The target is the transcriptional regulator MraZ from Myxococcia, possibly a single domain of it. The site combines a helix, short stretches of strand and neighbouring loops, and the binder is an antibody Fv. All structures and binding effects described here come from computation, and none has been measured in the laboratory.

Target sequence: MFTGRYEHTVDSKGRVAIPSKFREVLAGSYADDRLIITSFIDPCLIAYPVSEWRSFEERIRTLPRFDPKVLQLKRVLVSGATECPIDGNGRVLIPPVLRQFAGLEREVVWAGMVDTIEIWAKSAWEKMFAEARGNVGALGAALGDLGL

Starting design: VH: QVQLQQSDAELVKPGASVKISCKASGYTFTEYDIHWAKQKPEQGLEWIGYIDPENGETKYNEKFKGKATLTADKSSSTAYMQLNSLTSEDSAVYFCKRDDNPHWGQGTTLTVSS VL: DIQMTQSPASLSVSVGETVTITCRASENIEWGVAWYQQKQGKSPQLLVYATFFLKDGVPSRFSGSGSGTQYSLKINSLQSEDFGSYYCQHQDDESVTFGGGTRLEIK

In silico complex, binder last:
């Protein structure tokens, strides 16, 4: 289970350290030293443990093959996914295309999202978080309807 | 198959300089930093510094600034460490190591003797 | 400058015993530690990287753990081929630091 927010820096080659707490989960719960990193709607990257990515792929395989929304999902999310191994220093190399998409600069935020991880440019995270924080009251009512 | 092949053992006199080589094979030389470490007999490992073979950037342990100079030759896929003004305290085994996905050279023994 | 204090400096144990080697960092570290085994006259060999991950081919009786300032290498059911020296290593974007080493001798 990935939780918490961690601020790290990206080096000149595009490497960034994975939070120690997230590495512990990957080693213990997933027994895997790889992340599948991709992008979708929000201006961030989504990192999956390999087994969670495979489970997600299986769910996609049950969707209507020629639905335009399913095709768009595959073209953006699935075709953009890259396997990123963790190096001996606990870092991953993020491909340039993905760094450009998320607008990654020197400072990034790693955010735990239960079974996935998000990677944000710090400025983009702060903007998104301030907006989300301002909407918490309305969210509370909606979450009550979902049984939370 | 990743390999780092270091030059042969050296016996040198105090005050001299020596240049130890580390030839890389089995991977793209410019994609990984090369680190150097010192190990005196029956002692631990001591980091000297690294070089980025792509652009020649170096970083040194403060203890070794002025003692060691790191260079790399892309065309031969070889990293070098020069040690200057040798004394008996420089007698040790010296290793090169590829970073990120580490592989070590076999070590080069340096003996500084009068 | 981060210092790594490794203990014990030496240890004499029997085959089948469980051994724990520790490294203490002088301040919290995020990149974690690597653990190396070194046989006499040989170069160091990686066992564990990024605190937790076992290098391919390393027996599962080895494990790494730790966070903050405390890090450990554990060897369960020690085998005769496990004798030698062990080193922890920390690295960040400024420097690399090795622990002082642990000499593991088999009775």
């Amino acid at each position: 289970m990935f939780t918490g927010r961690y601020e790290h820096t990206v080096d000149s080659k595009g490497r960034v350290a994975i939070p120690s707490k997230f590495r512990e989960v990957l080693a213990g719960s997933y027994a895997d030293d790889r992340l599948i990193i991709t992008s979708f709607i929000d201006p961030c990257l989504i990192a999956y443990p390999v087994s969670e990515w495979r489970s997600f792929e299986e769910r996609i395989r049950t969707l209507p093959r020629f639905d335009p929304k399913v095709l768009q999902l595959k073209r953006v999310l699935v075709s953009g996914a890259t396997e990123c191994p963790i190096d001996g220093n606990g870092r991953v190399l993020i491909p340039p295309v993905l760094r450009q998409f998320a607008g990654l600069e020197r400072e990034v935020v790693w955010a735990g999202m239960v079974d996935t991880i998000e990677i944000w440019a710090k400025s983009a995270w702060e903007k998104m978080f301030a907006e989300a924080r301002g909407n918490v009251g309305a969210l509370g009512a909606a979450l009550g309807d979902l049984g939370l | 198959q990743v390999q780092l092949q270091q030059s042969d053992a050296e016996l040198v006199k105090p005050g001299a300089s020596v240049k130890i080589s580390c030839k890389a094979s089995g991977y793209t030389f410019t994609e990984y930093d090369i680190h150097w470490a010192k190990q005196k007999p029956e002692q631990g490992l001591e980091w000297i510094g690294y070089i980025d073979p792509e652009n020649g950037e170096t970083k040194y342990n403060e203890k070794f600034k002025g003692k060691a100079t790191l260079t790399a030759d892309k065309s031969s896929s070889t990293a070098y460490m020069q040690l200057n003004s040798l004394t008996s305290e420089d007698s040790a085994v010296y290793f090169c190591k590829r970073d990120d996905n580490p592989h070590w050279g076999q070590g080069t023994t340096l003996t500084v003797s009068s | 400058d981060i210092q790594m204090t490794q203990s014990p400096a030496s240890l004499s144990v029997s085959v089948g015993e469980t051994v724990t080697i520790t490294c203490r960092a002088s301040e919290n570290i995020e990149w974690g530690v690597a653990w190396y085994q070194q046989k006499q006259g040989k170069s160091p060999q990686l066992l564990v990287y990024a605190t937790f991950f076992l290098k391919d081919g390393v027996p599962s009786r080895f494990s790494g753990s730790g966070s903050g300032t405390q890090y450990s290498l554990k060897i369960n059911s020690l085998q005769s081929e496990d004798f030698g020296s062990y080193y922890c290593q920390h690295q960040d974007d400024e420097s690399v630091t090795f622990g002082g080493g642990t000499r593991l001798e088999i009775k």

Numbering is sequential along each chain. H: and L: mark the binder's heavy and light chains, and unprefixed residues belong to the target. In the starting model, the heavy-chain loops meet Lys13, Arg15 and the Asp87–Arg91 segment, while the light chain covers the Ser20–Ala27 helix and also reaches that segment.

## Variant 1

If L:W31R/L:Y49F is engineered into the starting design, the target is predicted to find it a tighter partner. In CDR-L1, L:Trp31 rests against Ala17, Asn89 and Arg91. The arginine replacing it hydrogen-bonds to Arg23 through its backbone, but lies near the like charge of Arg91. Framework residue L:Phe49 lacks the hydroxyl that bonded to Asp33, yet lies against Asp33, Asp87 and Gly88. H:Asp99 gains a salt bridge to Arg91, which may offset the repulsion. This variant becomes the working design.

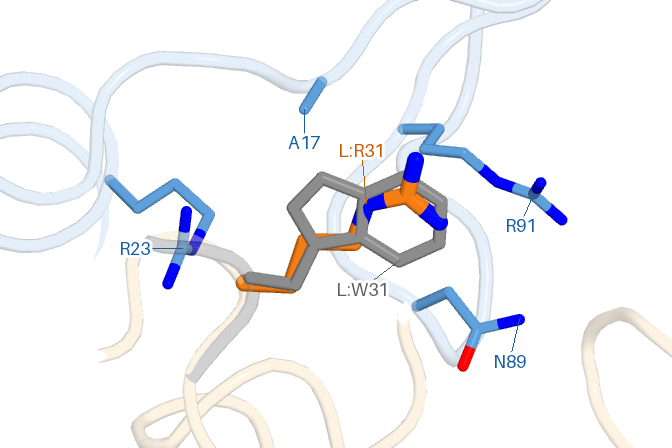
L:W31R with Ala17, Arg23, Asn89 and Arg91, showing the old side chain in gray, the new in orange and target residues in blue. Only one of the repeated predictions is pictured each time, with dashes for its possible hydrogen bonds; the text counts only contacts that most of the models share.

## Variant 2

With H:D100Y/L:A50E, the binder is expected to bind far less avidly, and the model cannot place it reliably. Beforehand, H:Asp100 in CDR-H3 touches Asp87, and the backbone of L:Ala50 in CDR-L2 bonds to Arg23. Both replacements are larger, so crowding is possible, but there are no dependable new contacts to confirm it.

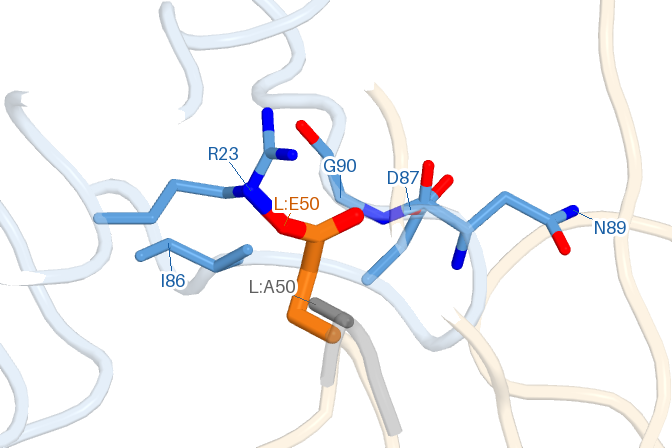
L:A50E with Arg23, Ile86, Asp87, Asn89 and Gly90.

## Variant 3

Relative to the working design, H:P102K/L:E30D/L:K55A is predicted to bind better. H:Lys102 extends CDR-H3 onto Gly88, where proline made no stable contact. The shorter L:Asp30 gives up packing on His8 and Pro19, but keeps the glutamate's hydrogen bonds and adds another to Ser20. L:55 has no lasting contact as either residue. Elsewhere, H:Glu31 and H:Tyr32 engage Arg15, and H:Asn101 bonds to the Gly88 backbone. The gain cannot be assigned to one mutation, and all three enter the working design.

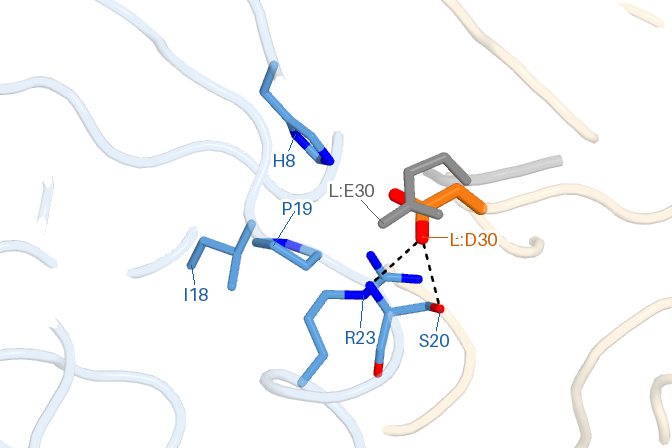
L:E30D with His8, Ile18, Pro19, Ser20 and Arg23.

## Variant 4

H:E31F/L:R31G seems to diminish affinity in the model. In CDR-H1, H:Phe31 keeps the backbone bond to Arg15 and adds packing against Lys13, Arg15 and Leu93. L:Arg31 by now touches Ala17 and hydrogen-bonds to Asn89 and Arg23, whereas glycine only grazes Arg23. Those losses, with that of the H:Tyr32 contact on Arg15, plausibly outweigh the added ring.

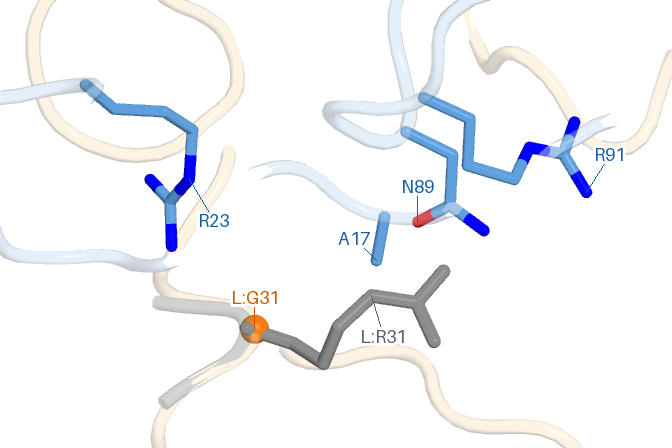
L:R31G with Ala17, Arg23, Asn89 and Arg91.

## Variant 5

If H:Y32M/H:N101D is introduced, the target is expected to find the binder a looser partner. Methionine scarcely reaches Arg15, against which the tyrosine lay. H:Asp101 loses the bond to the Gly88 backbone, perhaps because a carboxylate cannot donate a hydrogen bond as an amide can. H:Asp99 gains a salt bridge to Arg15, apparently too little to compensate.

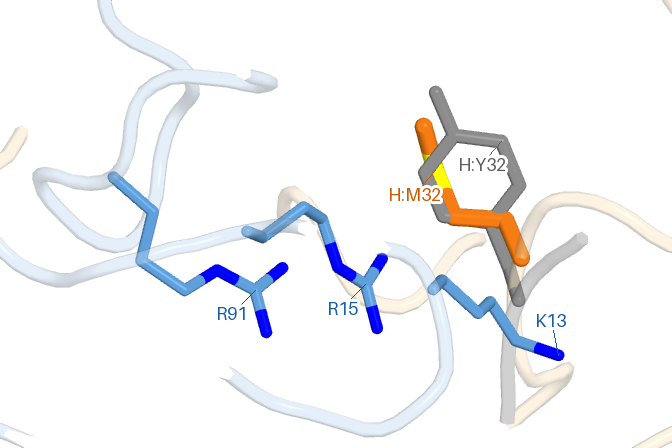
H:Y32M with Lys13, Arg15 and Arg91.

## Variant 6

With H:T30V/H:D100S/L:A50D, the binder is predicted to bind much less avidly. H:30 remains marginal to Lys13, and H:Ser100 loses contact with Asp87. L:Asp50 trades the alanine's backbone bond to Arg23 for a salt bridge and also touches Gly90. However, H:Asp33 loses its salt bridge to Lys13, which H:Glu54 picks up, and L:Asp30 loses bonds to His8 and the Ser20 backbone. The new charge pairs may come at the cost of the wider fit.

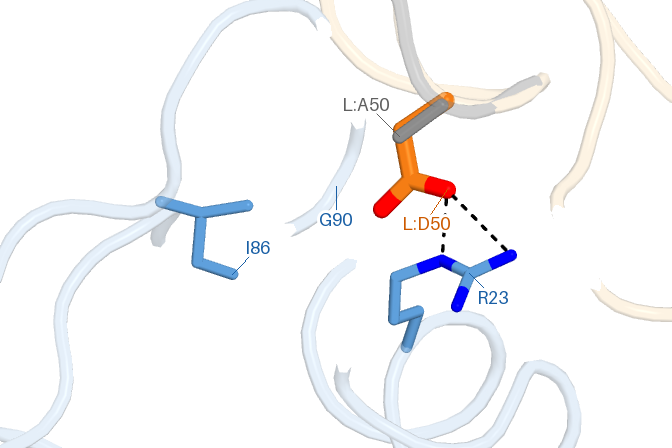
L:A50D with Arg23, Ile86 and Gly90.

## Variant 7

Relative to the working design, H:T30P/L:D30I is predicted to bind worse. H:Pro30 gains a backbone bond to Lys13, which threonine only brushed. L:Ile30 keeps the backbone bond to Arg23, but its nonpolar side chain cannot replace the aspartate's bonds to His8 and Ser20. Neighbouring L:Arg31 also releases Ala17 and Asn89, suggesting that the aspartate helps seat CDR-L1.

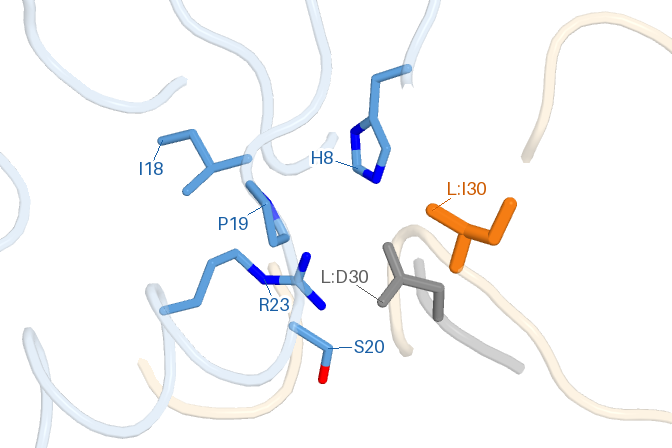
L:D30I with His8, Ile18, Pro19, Ser20 and Arg23.

## Variant 8

H:N101S/L:R31D seems to lower predicted affinity. The shorter H:Ser101 loses the bond to Gly88. L:Asp31 removes the like-charge pairing with Arg91, but leaves Ala17 and hardly reaches Arg23 or Asn89. Reach and hydrogen bonding may therefore matter more at L:31 than matching the charge of Arg91.

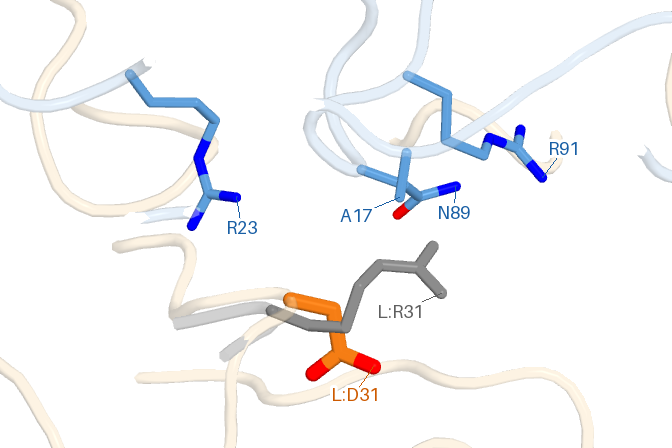
L:R31D with Ala17, Arg23, Asn89 and Arg91.

## Variant 9

If H:Y32G/L:F53L is built in, the target is predicted to find the binder a looser partner. Glycine removes the ring that lay against Arg15. In CDR-L2, L:Leu53 retains Ala27, Asp33 and Ile86, but loses the phenylalanine's contacts with Arg23 and Leu26. Both mutations remove aromatic surface, and either could account for the decline.

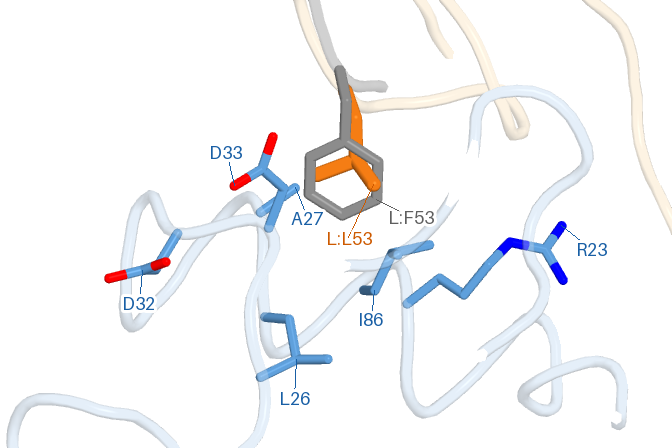
L:F53L with Arg23, Leu26, Ala27, Asp32, Asp33 and Ile86.

## Variant 10

With H:D52H/L:R31N/L:A50L, the binder is expected to bind far less avidly, and no trustworthy arrangement of the complex emerges. The mutations remove the CDR-H2 carboxylate paired with Lys13, shorten the side chain that reached Asn89, and add bulk where L:Ala50 meets Arg23. Their separate costs are unknown.

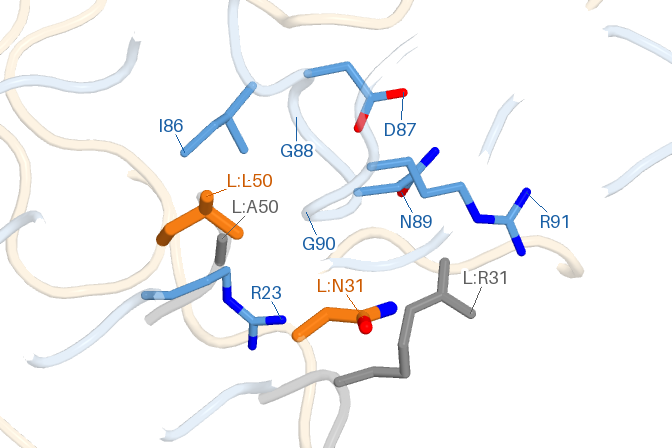
L:A50L/L:R31N with Arg23 and the Ile86–Arg91 segment.

## Variant 11

Relative to the working design, L:D30W/L:F49N/L:Q91D is predicted to bind far worse, and its placement is again uncertain. A bulky indole replaces the aspartate bonded to His8 and Ser20, and a small amide replaces the ring lying on Ile86, Asp87 and Gly88. In CDR-L3, a shorter, charged residue replaces the glutamine touching Asn89. Any of these could disturb the fit.

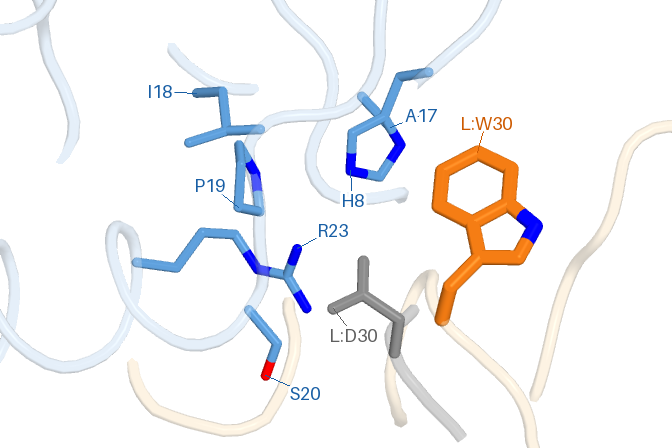
L:D30W with His8, Ala17, Ile18, Pro19, Ser20 and Arg23.

## Variant 12

H:D100L/L:F52S seems to reduce computed affinity sharply. H:Leu100 touches Asp87 as the aspartate did. In CDR-L2, L:Phe52 covers Arg23, Glu24 and Ala27, whereas serine only skims Ala27. Uncovering the helix is a likely cause, although H:Tyr32 and H:Lys102 also lose their packing and the leucine may contribute.

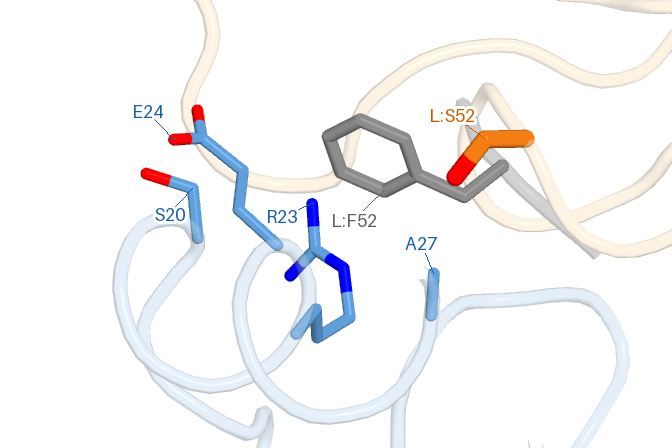
L:F52S with Ser20, Arg23, Glu24 and Ala27.

## Variant 13

If L:R31D/L:F52D is introduced, the target is expected to find the binder a far looser partner. L:Asp31 again forfeits the arginine's hydrogen bonds. L:Asp52 keeps Ala27 but loses Arg23 and Glu24, and L:Asp30 loses its bonds to His8 and the Ser20 backbone. The decline exceeds that of variant 8, which shares L:R31D, again suggesting a need for the ring at L:52.

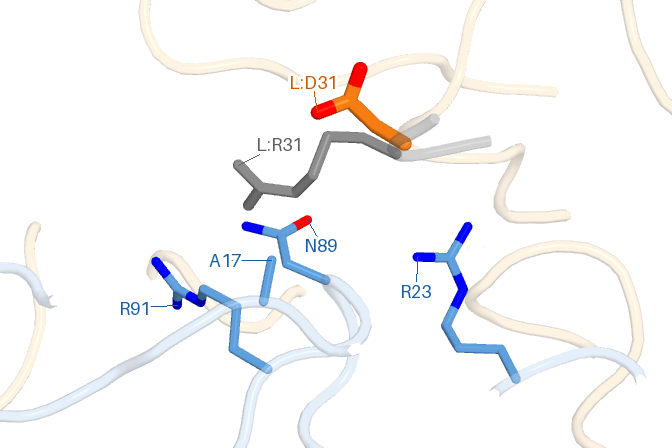
L:R31D with Ala17, Arg23, Asn89 and Arg91.

## Variant 14

With H:T30H/H:E54D, the binder is expected to bind much as before. These positions, in CDR-H1 and CDR-H2, make only glancing contact with Lys13 before and after mutation, consistent with a tolerant rim. The working design is retained.

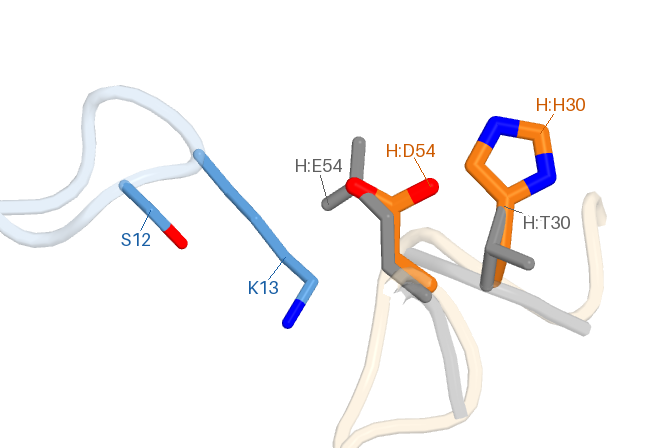
H:T30H/H:E54D with Ser12 and Lys13.

## Variant 15

Relative to the working design, H:E31D/L:F49Y is predicted to bind about the same, and it is not adopted. H:Asp31 preserves the bond to Arg15, which uses the binder's backbone. L:Tyr49 keeps its packing on Ile86, Asp87 and Gly88 and regains the bond to Asp33, while L:Phe53 loses contact with Arg23. The hydroxyl appears to matter little, hinting that L:W31R supplied the gain in variant 1.

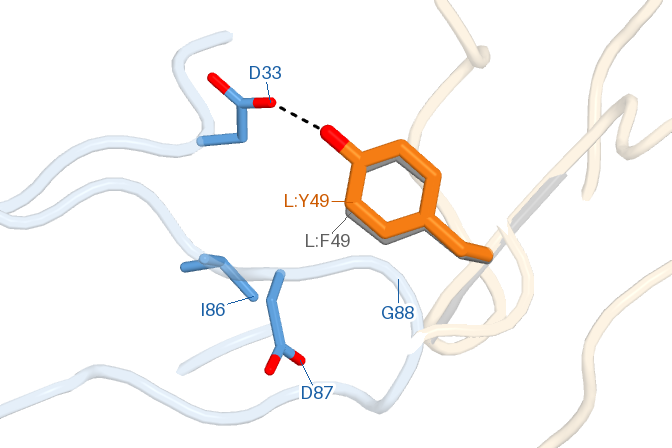
L:F49Y with Asp33, Ile86, Asp87 and Gly88.

## What the predictions favor

The best design is variant 3, carrying H:P102K/L:E30D/L:W31R/L:Y49F/L:K55A. Its interface is modelled with confidence, and it is predicted to bind far better than the starting design.

Final design: VH: QVQLQQSDAELVKPGASVKISCKASGYTFTEYDIHWAKQKPEQGLEWIGYIDPENGETKYNEKFKGKATLTADKSSSTAYMQLNSLTSEDSAVYFCKRDDNKHWGQGTTLTVSS VL: DIQMTQSPASLSVSVGETVTITCRASENIDRGVAWYQQKQGKSPQLLVFATFFLADGVPSRFSGSGSGTQYSLKINSLQSEDFGSYYCQHQDDESVTFGGGTRLEIK

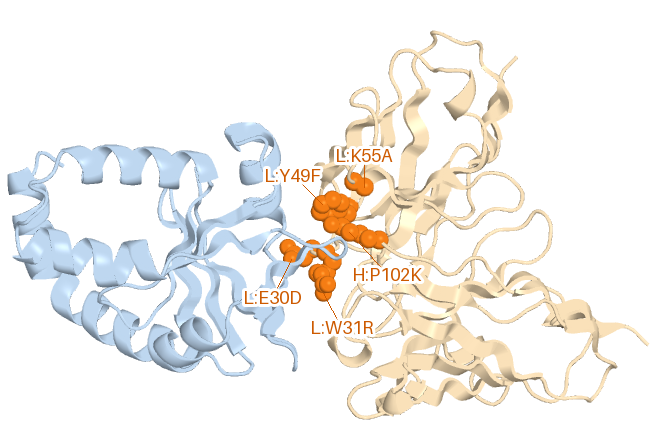
The whole final complex, with the target in pale blue, the binder in pale orange and side chains that differ from the start as orange spheres.

Because every variant combines mutations, preferences at single positions are inferences. On the light chain, the predictions favor phenylalanines at L:52 and L:53 over the Arg23–Ala27 surface, a small alanine at L:50, and either phenylalanine or tyrosine at L:49 against Ile86–Gly88. CDR-L1 is best served by aspartate at L:30, bonding to His8 and Ser20, and a long hydrogen-bond donor, arginine, at L:31 for Asn89.

On the heavy chain, the favored design pairs H:Asp33 and H:Asp52 with Lys13 and H:Asp99 with Arg91, lays H:Tyr32 against Arg15, and places H:Asn101 and H:Lys102 at Gly88. H:Asp100 is best kept, since every variant replacing it is predicted to bind far worse, although its contacts do not explain why. H:30 and H:54 appear tolerant of the changes in variant 14.

The predictions argue against removing the interface rings, enlarging L:50, making L:30 nonpolar or shortening L:31. They also give no support to adding acidic residues merely because a target arginine is nearby.